# Minibinder design against Marinobacterium Cmr5

The starting design is an 82-residue minibinder that rests its first and third helices against a helical face of its target, the CRISPR type III-B/RAMP module-associated protein Cmr5 from Marinobacterium. All structures here are modelled, and every statement about binding is a prediction drawn from them, not a measurement.

Target sequence: MSPRKSVETASRQQTIAQQRAGFALKKVLAVTPDKETANRFKAYANSLPAMIQTNGIGQALAFAKMKGNGRGPEASAWLALYKAVSEWLTTGERGIWPAQQDVMEAIVAGDQYQYQRAHAEAQALLSWIKQFARAEIAGDSHE

Starting binder sequence: SNLDTLKVLKRILNGVKKFAKEDGNEDALAAVEEALATHNAGAKEFKDLGGTDEELFEQIFNQFVADMVVIQALIEEHEANQ

Here is the predicted structure of the unmutated complex.
């Protein structure tokens, strides 16, 4: 029959993957007005996945939180990155710890399954943040 | 502003297009070219209607996100096959 309409094309396409990418995009857009903060945010988004892999999500996020506790573009970038990951894990749709307000407290109280899922979700989110930040900064003269 | 945001989304698509071309990824290139055409048409409509239709803005934003998920999957598939 006619291919002009597909039954499924409209409203059933919102997936957790789309929600994650949209959330990441909004976080990257939020840092772009301050160029020094944005450049450092991009650099730190490239570094944080490896820190999570090497040191574990708890140590990596504690480091980011501590670095974000200050003034200037370095601290602003670390804080923005920390808050993005913390918010996704605690308040995003289908968050792992929706009753918590901060990811560090949630990690201490959580079980091994939640820890492993948090690790995977943080890596997936940071992958989108890295890609969007890289594309936005790496784009040639389109502005 | 919402118009400024739509310009950023176009810039991201143009960056991904450059990456797909340099990588020789024909599937991703086709997908990003289609996403650019869709985005440009939506952004033009949004601007022509005064740049204040929040529902249309959200539709354009969500379409960009959906397109980027598809494009990223094609990029990852290409890298897995290299």
């Amino acid at each position: 029959m006619s291919p002009r309409k597909s039954v499924e094309t409209a409203s059933r396409q919102q997936t957790i993957a789309q929600q994650r990418a949209g959330f990441a995009l909004k976080k990257v857009l939020a840092v772009t007005p301050d160029k020094e903060t944005a450049n450092r945010f991009k650099a730190y988004a490239n570094s944080l996945p490896a820190m999570i892999q090497t040191n574990g999500i708890g140590q990596a996020l504690a480091f980011a939180k501590m670095k974000g506790n200050g003034r200037g573009p370095e601290a602003s970038a670390w804080l923005a990155l920390y808050k993005a990951v913390s918010e996704w894990l605690t308040t995003g749709e289908r968050g792992i710890w929706p009753a918590q307000q901060d990811v560090m407290e949630a990690i201490v109280a959580g079980d091994q399954y939640q820890y492993q899922r948090a690790h995977a979700e943080a890596q997936a989110l940071l992958s989108w943040i890295k890609q969007f930040a890289r594309a936005e900064i790496a784009g040639d003269s389109h502005e | 502003s919402n118009l400024d945001t739509l310009k950023v989304l176009k810039r991201i698509l143009n960056g991904v297009k450059k990456f797909a071309k340099e990588d020789g990824n024909e599937d991703a290139l086709a997908a990003v070219e289609e996403a650019l055409a869709t985005h440009n048409a939506g952004a033009k409509e949004f601007k022509d209607l005064g740049g204040t239709d929040e529902e249309l803005f959200e539709q354009i934003f969500n379409q960009f996100v959906a397109d980027m998920v598809v494009i990223q999957a094609l990029i990852e598939e290409h890298e897995a096959n290299q």

From binder helix 1, Val8, Leu9 and Ile12 cover target Leu25, Leu29, Phe132 and Glu136, and Arg11 forms a salt bridge with that glutamate. From binder helix 3, Phe61, Phe64, Val65, Met68, Val69 and Gln72 lie along the target helix spanning Ala17 to Lys26 and the neighbouring target aromatics Trp128 and Phe132. Each mutant is compared with the baseline, meaning the best design so far.

1. Glu55Ala, in binder helix 3, leaves predicted binding unchanged. Neither glutamate nor alanine keeps up a contact with the target, so removing the charge has no evident effect on the interface. The starting design remains the baseline.

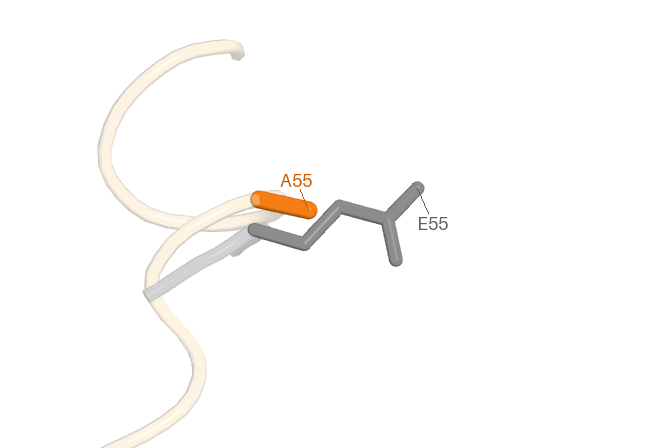
Glu55Ala, with the old side chain in gray and the new in orange; target residues, blue in close-ups, are too distant to appear here. Only one of the repeated predictions is pictured each time, with dashes for its possible hydrogen bonds; a bond that most other predictions lack is treated as absent in the text.

2. With Val16Met, in binder helix 1, predicted affinity stays about level. Valine only grazes target Ala135, and methionine only grazes target Gln131. The longer side chain seems to trade one marginal contact for another, and the edit is not kept.

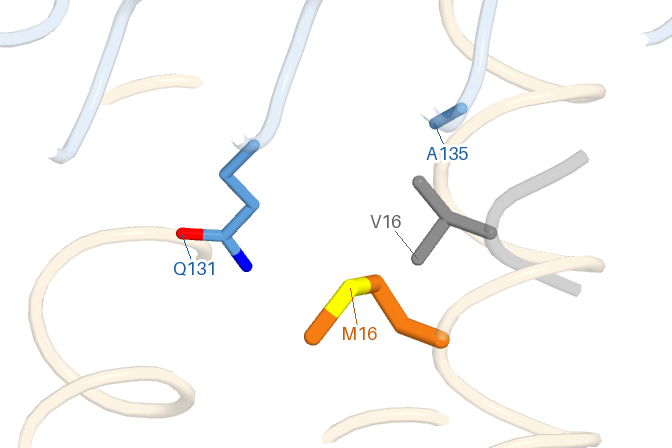
Val16Met with target Gln131 and Ala135.

3. Val65Ala, in binder helix 3, brings a large predicted loss. Valine fits against target Gln18, Ala21 and Gly22, whereas the alanine mutant cannot be placed reliably on the target. Alanine and glycine leave a shallow spot on the target helix, and valine's two methyl groups probably fill it. Val65 stays.

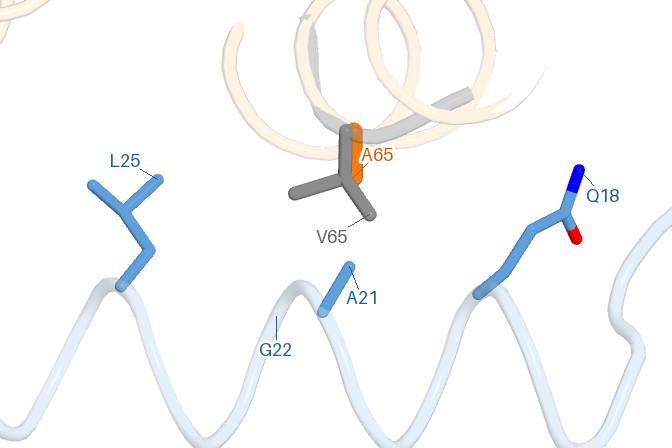
Val65Ala laid onto the baseline's pose, with target Gln18, Ala21, Gly22 and Leu25.

4. Phe19Trp, in binder helix 1, lowers predicted affinity. Phenylalanine brushes target Arg134, and tryptophan lies more fully against it. A broad aromatic ring is often a good partner for arginine, so the contacts do not explain the loss. The edit is dropped.

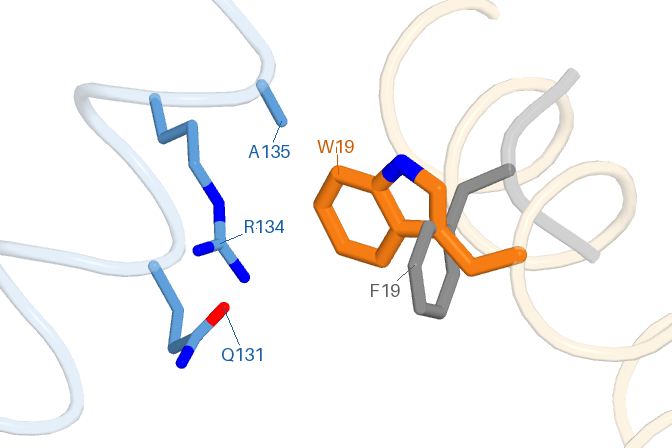
Phe19Trp with target Gln131, Arg134 and Ala135.

5. Phe19Glu is expected to hurt binding. Glutamate could in principle pair with target Arg134, but it finds no lasting partner, and the ring's light touch on that residue is gone. A new hydrogen bond from binder Gln72 to target Gln131 apparently does not compensate. The baseline keeps Phe19.

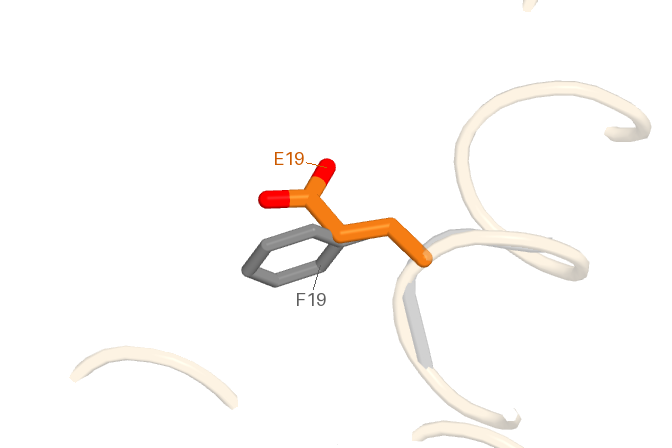
Phe19Glu, with the baseline binder laid onto the mutant's pose and no target residue near enough to draw.

6. Ile75Arg, toward the end of binder helix 3, improves predicted binding. Isoleucine has no stable contact with the target, while arginine hydrogen-bonds to target Gln131. Its length and polar tip likely let it reach an amide to which isoleucine cannot bond, extending the interface along the helix. This mutant becomes the baseline.

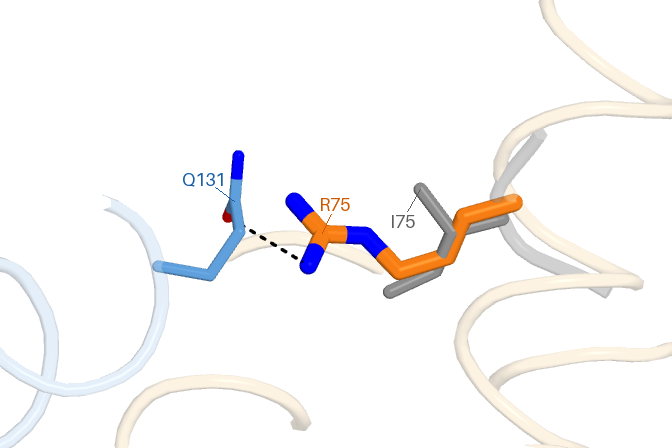
Ile75Arg with target Gln131.

7. Phe19Trp, now made alongside binder Arg75, leaves predicted affinity about the same. In this baseline phenylalanine already rests on target Arg134; tryptophan keeps that contact and adds target Ala135. The same edit gave a predicted loss in mutant 4, so its effect appears to depend on the rest of the design. The larger ring offers no advantage in either setting and is not adopted.

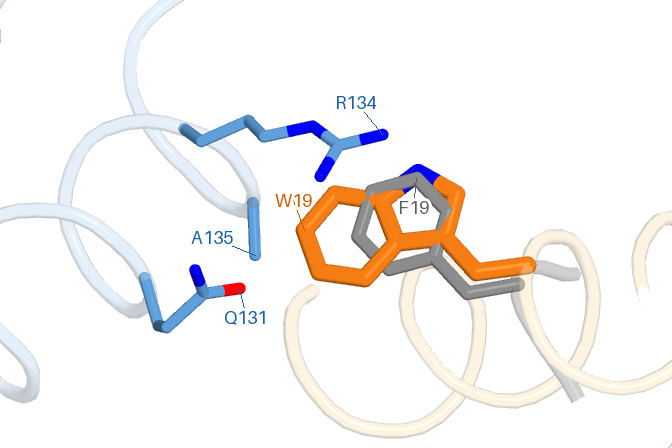
Phe19Trp in the Arg75 binder, with target Gln131, Arg134 and Ala135.

8. Glu79Ala, near the C-terminal end of binder helix 3, gives a predicted gain. Neither residue engages the target consistently, so direct contacts do not account for it. Alanine may favor the helix, or removing the acid may leave binder Arg75, one turn away, freer to face the target, but both ideas are conjecture. The baseline now carries Ile75Arg and Glu79Ala.

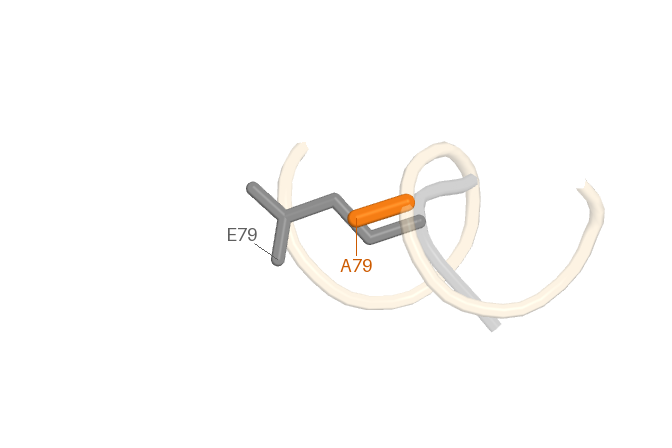
Glu79Ala, with no target residue close enough to be shown.

9. With Leu9Thr, in binder helix 1, predicted affinity falls sharply. Leucine sits against target Leu25 and Leu29, while threonine scarcely reaches Leu25. Other contacts along the helix go too: binder Thr5 with target Leu29, binder Arg11 with target Asp140, and binder Phe19 with target Ala138. A short, polar side chain is a poor match for a leucine patch, and the spread of the losses suggests that Leu9 seats the whole helix. It is retained.

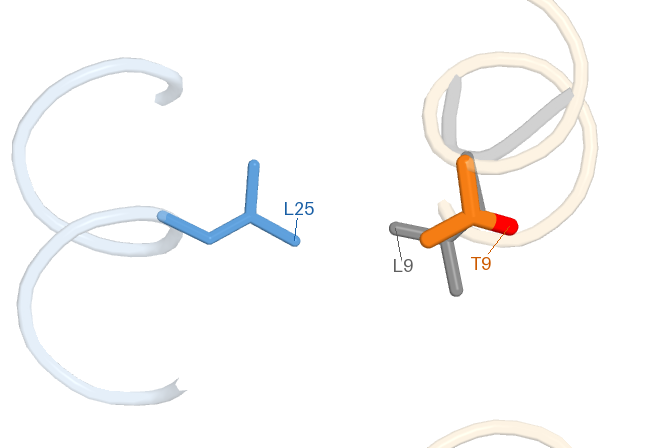
Leu9Thr with target Leu25, the baseline binder laid onto the mutant's pose.

10. Phe19Leu reduces predicted binding. By now the binder's phenylalanine lies across target Arg134, Ala135 and Ala138, and leucine holds none of them. Binder Thr5 also leaves target Leu29, and binder Arg11 leaves target Asp140. Hydrophobic character alone seems insufficient here, and the reach and flat face of a ring probably matter. The baseline stands.

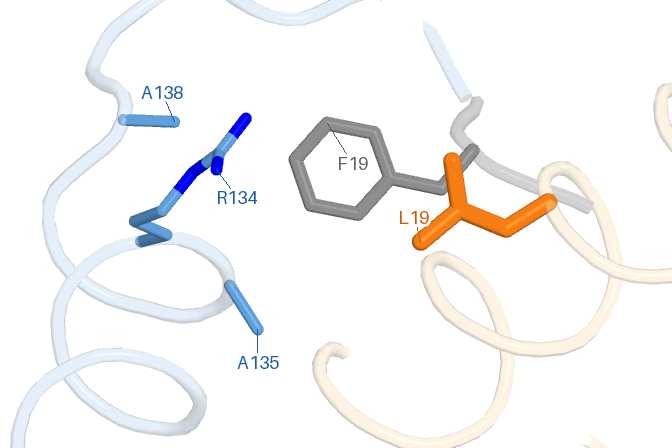
Phe19Leu with target Arg134, Ala135 and Ala138.

11. For Met68Tyr, in binder helix 3, predicted affinity is lower. Both side chains meet target Trp128 and Phe132, but with tyrosine the binder shifts on the target. Binder Ile12 moves from target Phe132 to Ala135, binder Thr5 and Arg11 lose target Leu29 and Asp140 respectively, and binder Gln72 gains a hydrogen bond to target Gln131. Flexible methionine plausibly moulds to the two target rings, where a rigid ring forces a rearrangement. Met68 is kept.

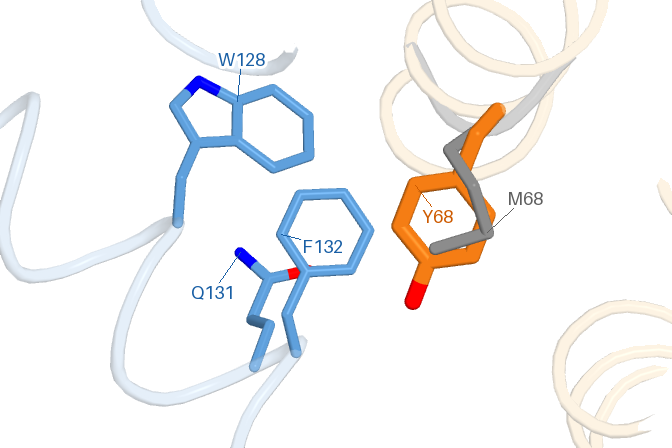
Met68Tyr with target Trp128, Gln131 and Phe132.

12. Val69Ile, in binder helix 3, makes no appreciable difference to predicted binding. Both residues touch target Gln18 and Trp128, and isoleucine exchanges target Ala17 for Ala21. The site seems to accept either branched hydrophobic side chain without rewarding the extra carbon, so the baseline keeps valine.

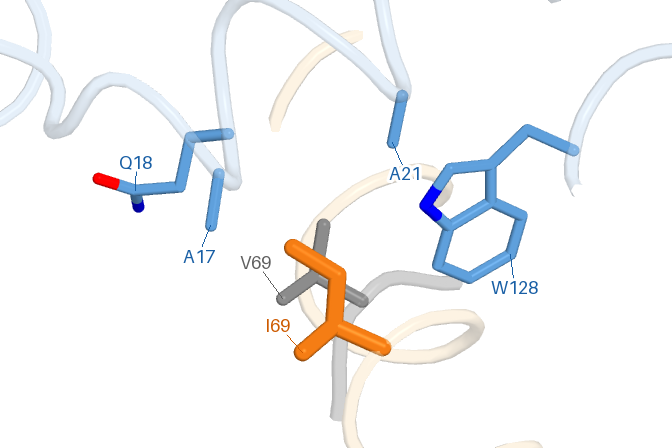
Val69Ile with target Ala17, Gln18, Ala21 and Trp128.

13. After Lys18Val, in binder helix 1, predicted binding is unchanged. Lysine skims target Ala138 and Ser141, whereas valine leans on target His142. These residues lie near the end of the target chain, at the rim of the site, where a new contact may be worth little. The edit is not carried forward.

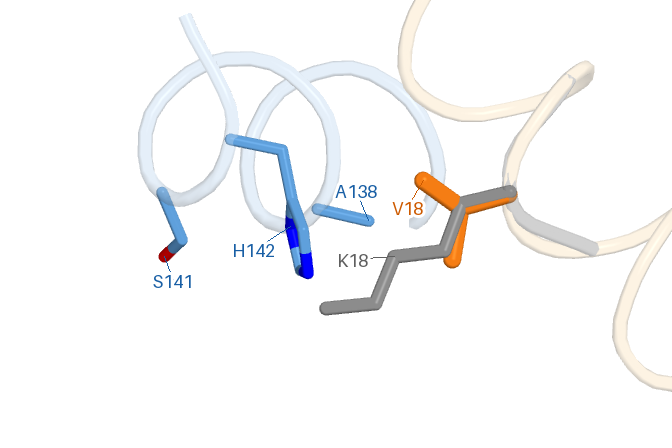
Lys18Val with target Ala138, Ser141 and His142.

14. Gly15Glu, in binder helix 1, produces a predicted loss. Glycine lies just within reach of target Ala135, Ala138 and Gly139. Glutamate presses on target Ala135, which binder Phe19 no longer touches. Binder Ile12 swaps target Glu136 for Ala135, binder Arg11 loses target Asp140, and binder Gln72 again bonds to target Gln131. Glycine probably lets the helices approach closely, though this mutant cannot separate the effect of bulk from that of charge. Gly15 stays.

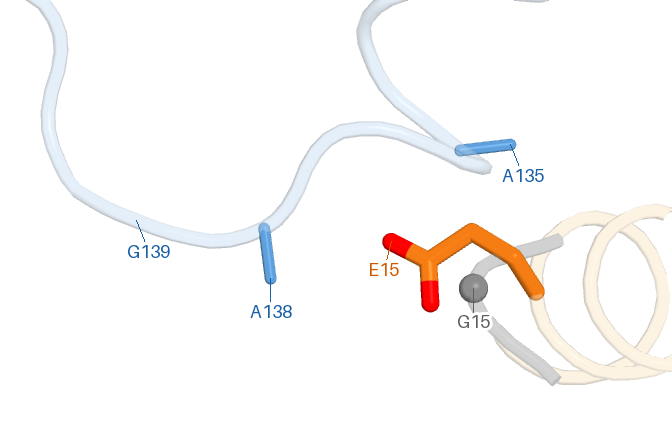
Gly15Glu with target Ala135, Ala138 and Gly139.

15. Arg11Asn, in binder helix 1, is expected neither to help nor to hurt. Arginine makes a salt bridge with target Glu136 and lies against target Gly139 and Asp140; asparagine retains only Gly139. Binder Lys18 gains a hydrogen bond to the backbone of target Ala138. That bond may compensate, or the salt bridge may simply contribute little. The baseline is unaltered.

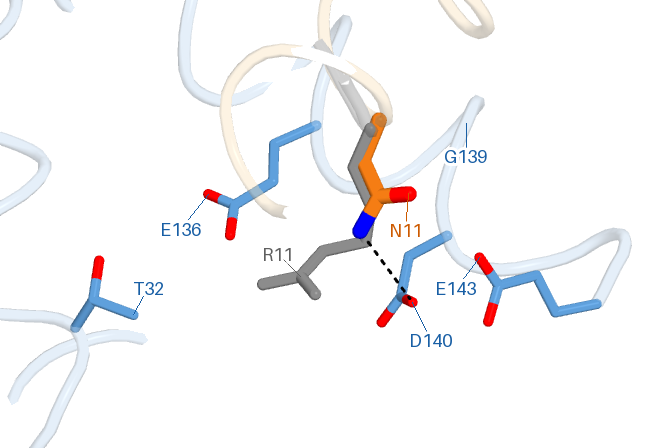
Arg11Asn with target Glu136, Gly139 and Asp140 among the nearby residues.

16. With Arg11His, predicted affinity holds steady. Histidine gives up the salt bridge to target Glu136 but rests against target Gly139, Asp140 and Glu143. A second replacement that does without the ion pair suggests that it is dispensable. The edit is not taken up.

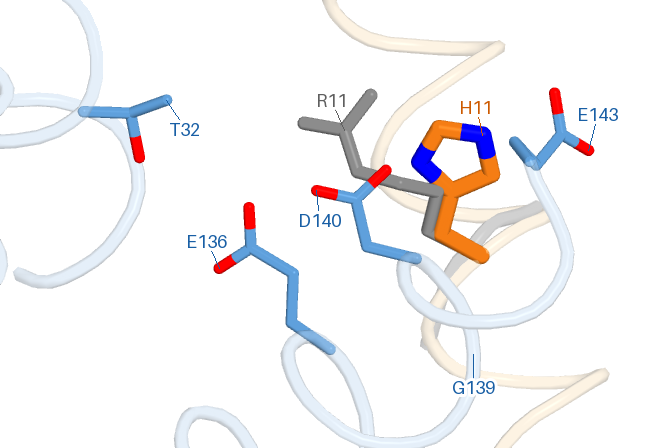
Arg11His with target Thr32, Glu136, Gly139, Asp140 and Glu143.

17. Arg11Glu leaves predicted binding essentially unchanged. The salt bridge gives way to a negative charge close to target Glu136 and Asp140, and the side chain still touches Asp140. Repulsion would be the usual expectation, so the contacts do not explain this tolerance; exposure to solvent may soften the charges. Arg11 remains in the baseline.

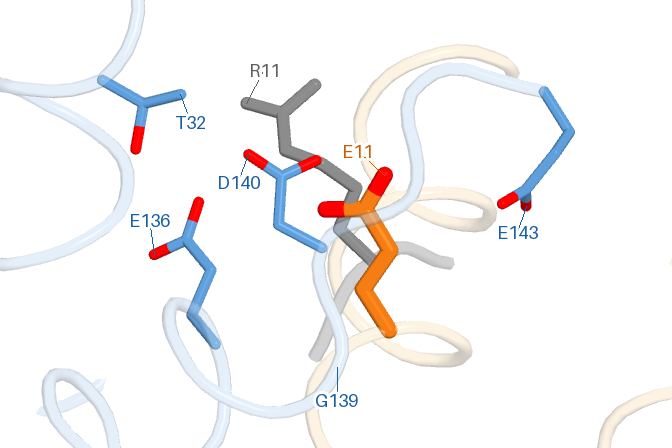
Arg11Glu with target Thr32, Glu136, Gly139, Asp140 and Glu143.

The best design overall is mutant 8, which carries Ile75Arg and Glu79Ala. Together they give a large predicted gain over the starting design, and the interface is modelled with confidence.

Final binder sequence: SNLDTLKVLKRILNGVKKFAKEDGNEDALAAVEEALATHNAGAKEFKDLGGTDEELFEQIFNQFVADMVVIQALREEHAANQ

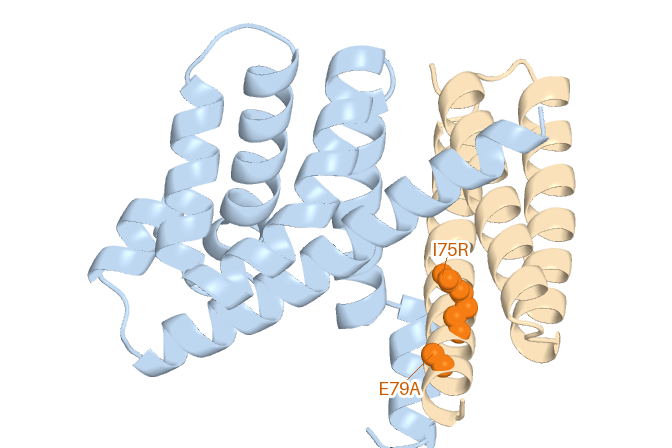
The final complex, with the target in pale blue, the binder in pale orange and the side chains from Ile75Arg and Glu79Ala as orange spheres.

The predictions favor a binder that covers target Leu25, Leu29, Trp128 and Phe132, and the shallow spot at target Ala21 and Gly22, with closely fitted hydrophobic side chains. The clearest anchors are binder Leu9, on the target's leucine pair, and binder Val65, in the shallow spot. Binder position 68 does better with flexible methionine than with tyrosine, and position 69 takes valine or isoleucine. Binder Val8, Ile12, Phe61, Phe64 and Gln72 also line this face, although no mutant tests them.

Around that core, the predictions favor glycine at binder position 15, an aromatic ring at 19 (phenylalanine is enough), arginine at 75 to reach target Gln131, and alanine over glutamate at 79. Binder position 11 tolerates positive, neutral and negative polar side chains despite its modelled salt bridge. The changes to avoid are shortening the anchors at 9 and 65, placing glutamate at 15 or tyrosine at 68, and removing the ring at 19. A new contact is not sufficient in itself: the hydrogen bond from binder Gln72 to target Gln131 appears only in mutants whose predicted affinity is lower.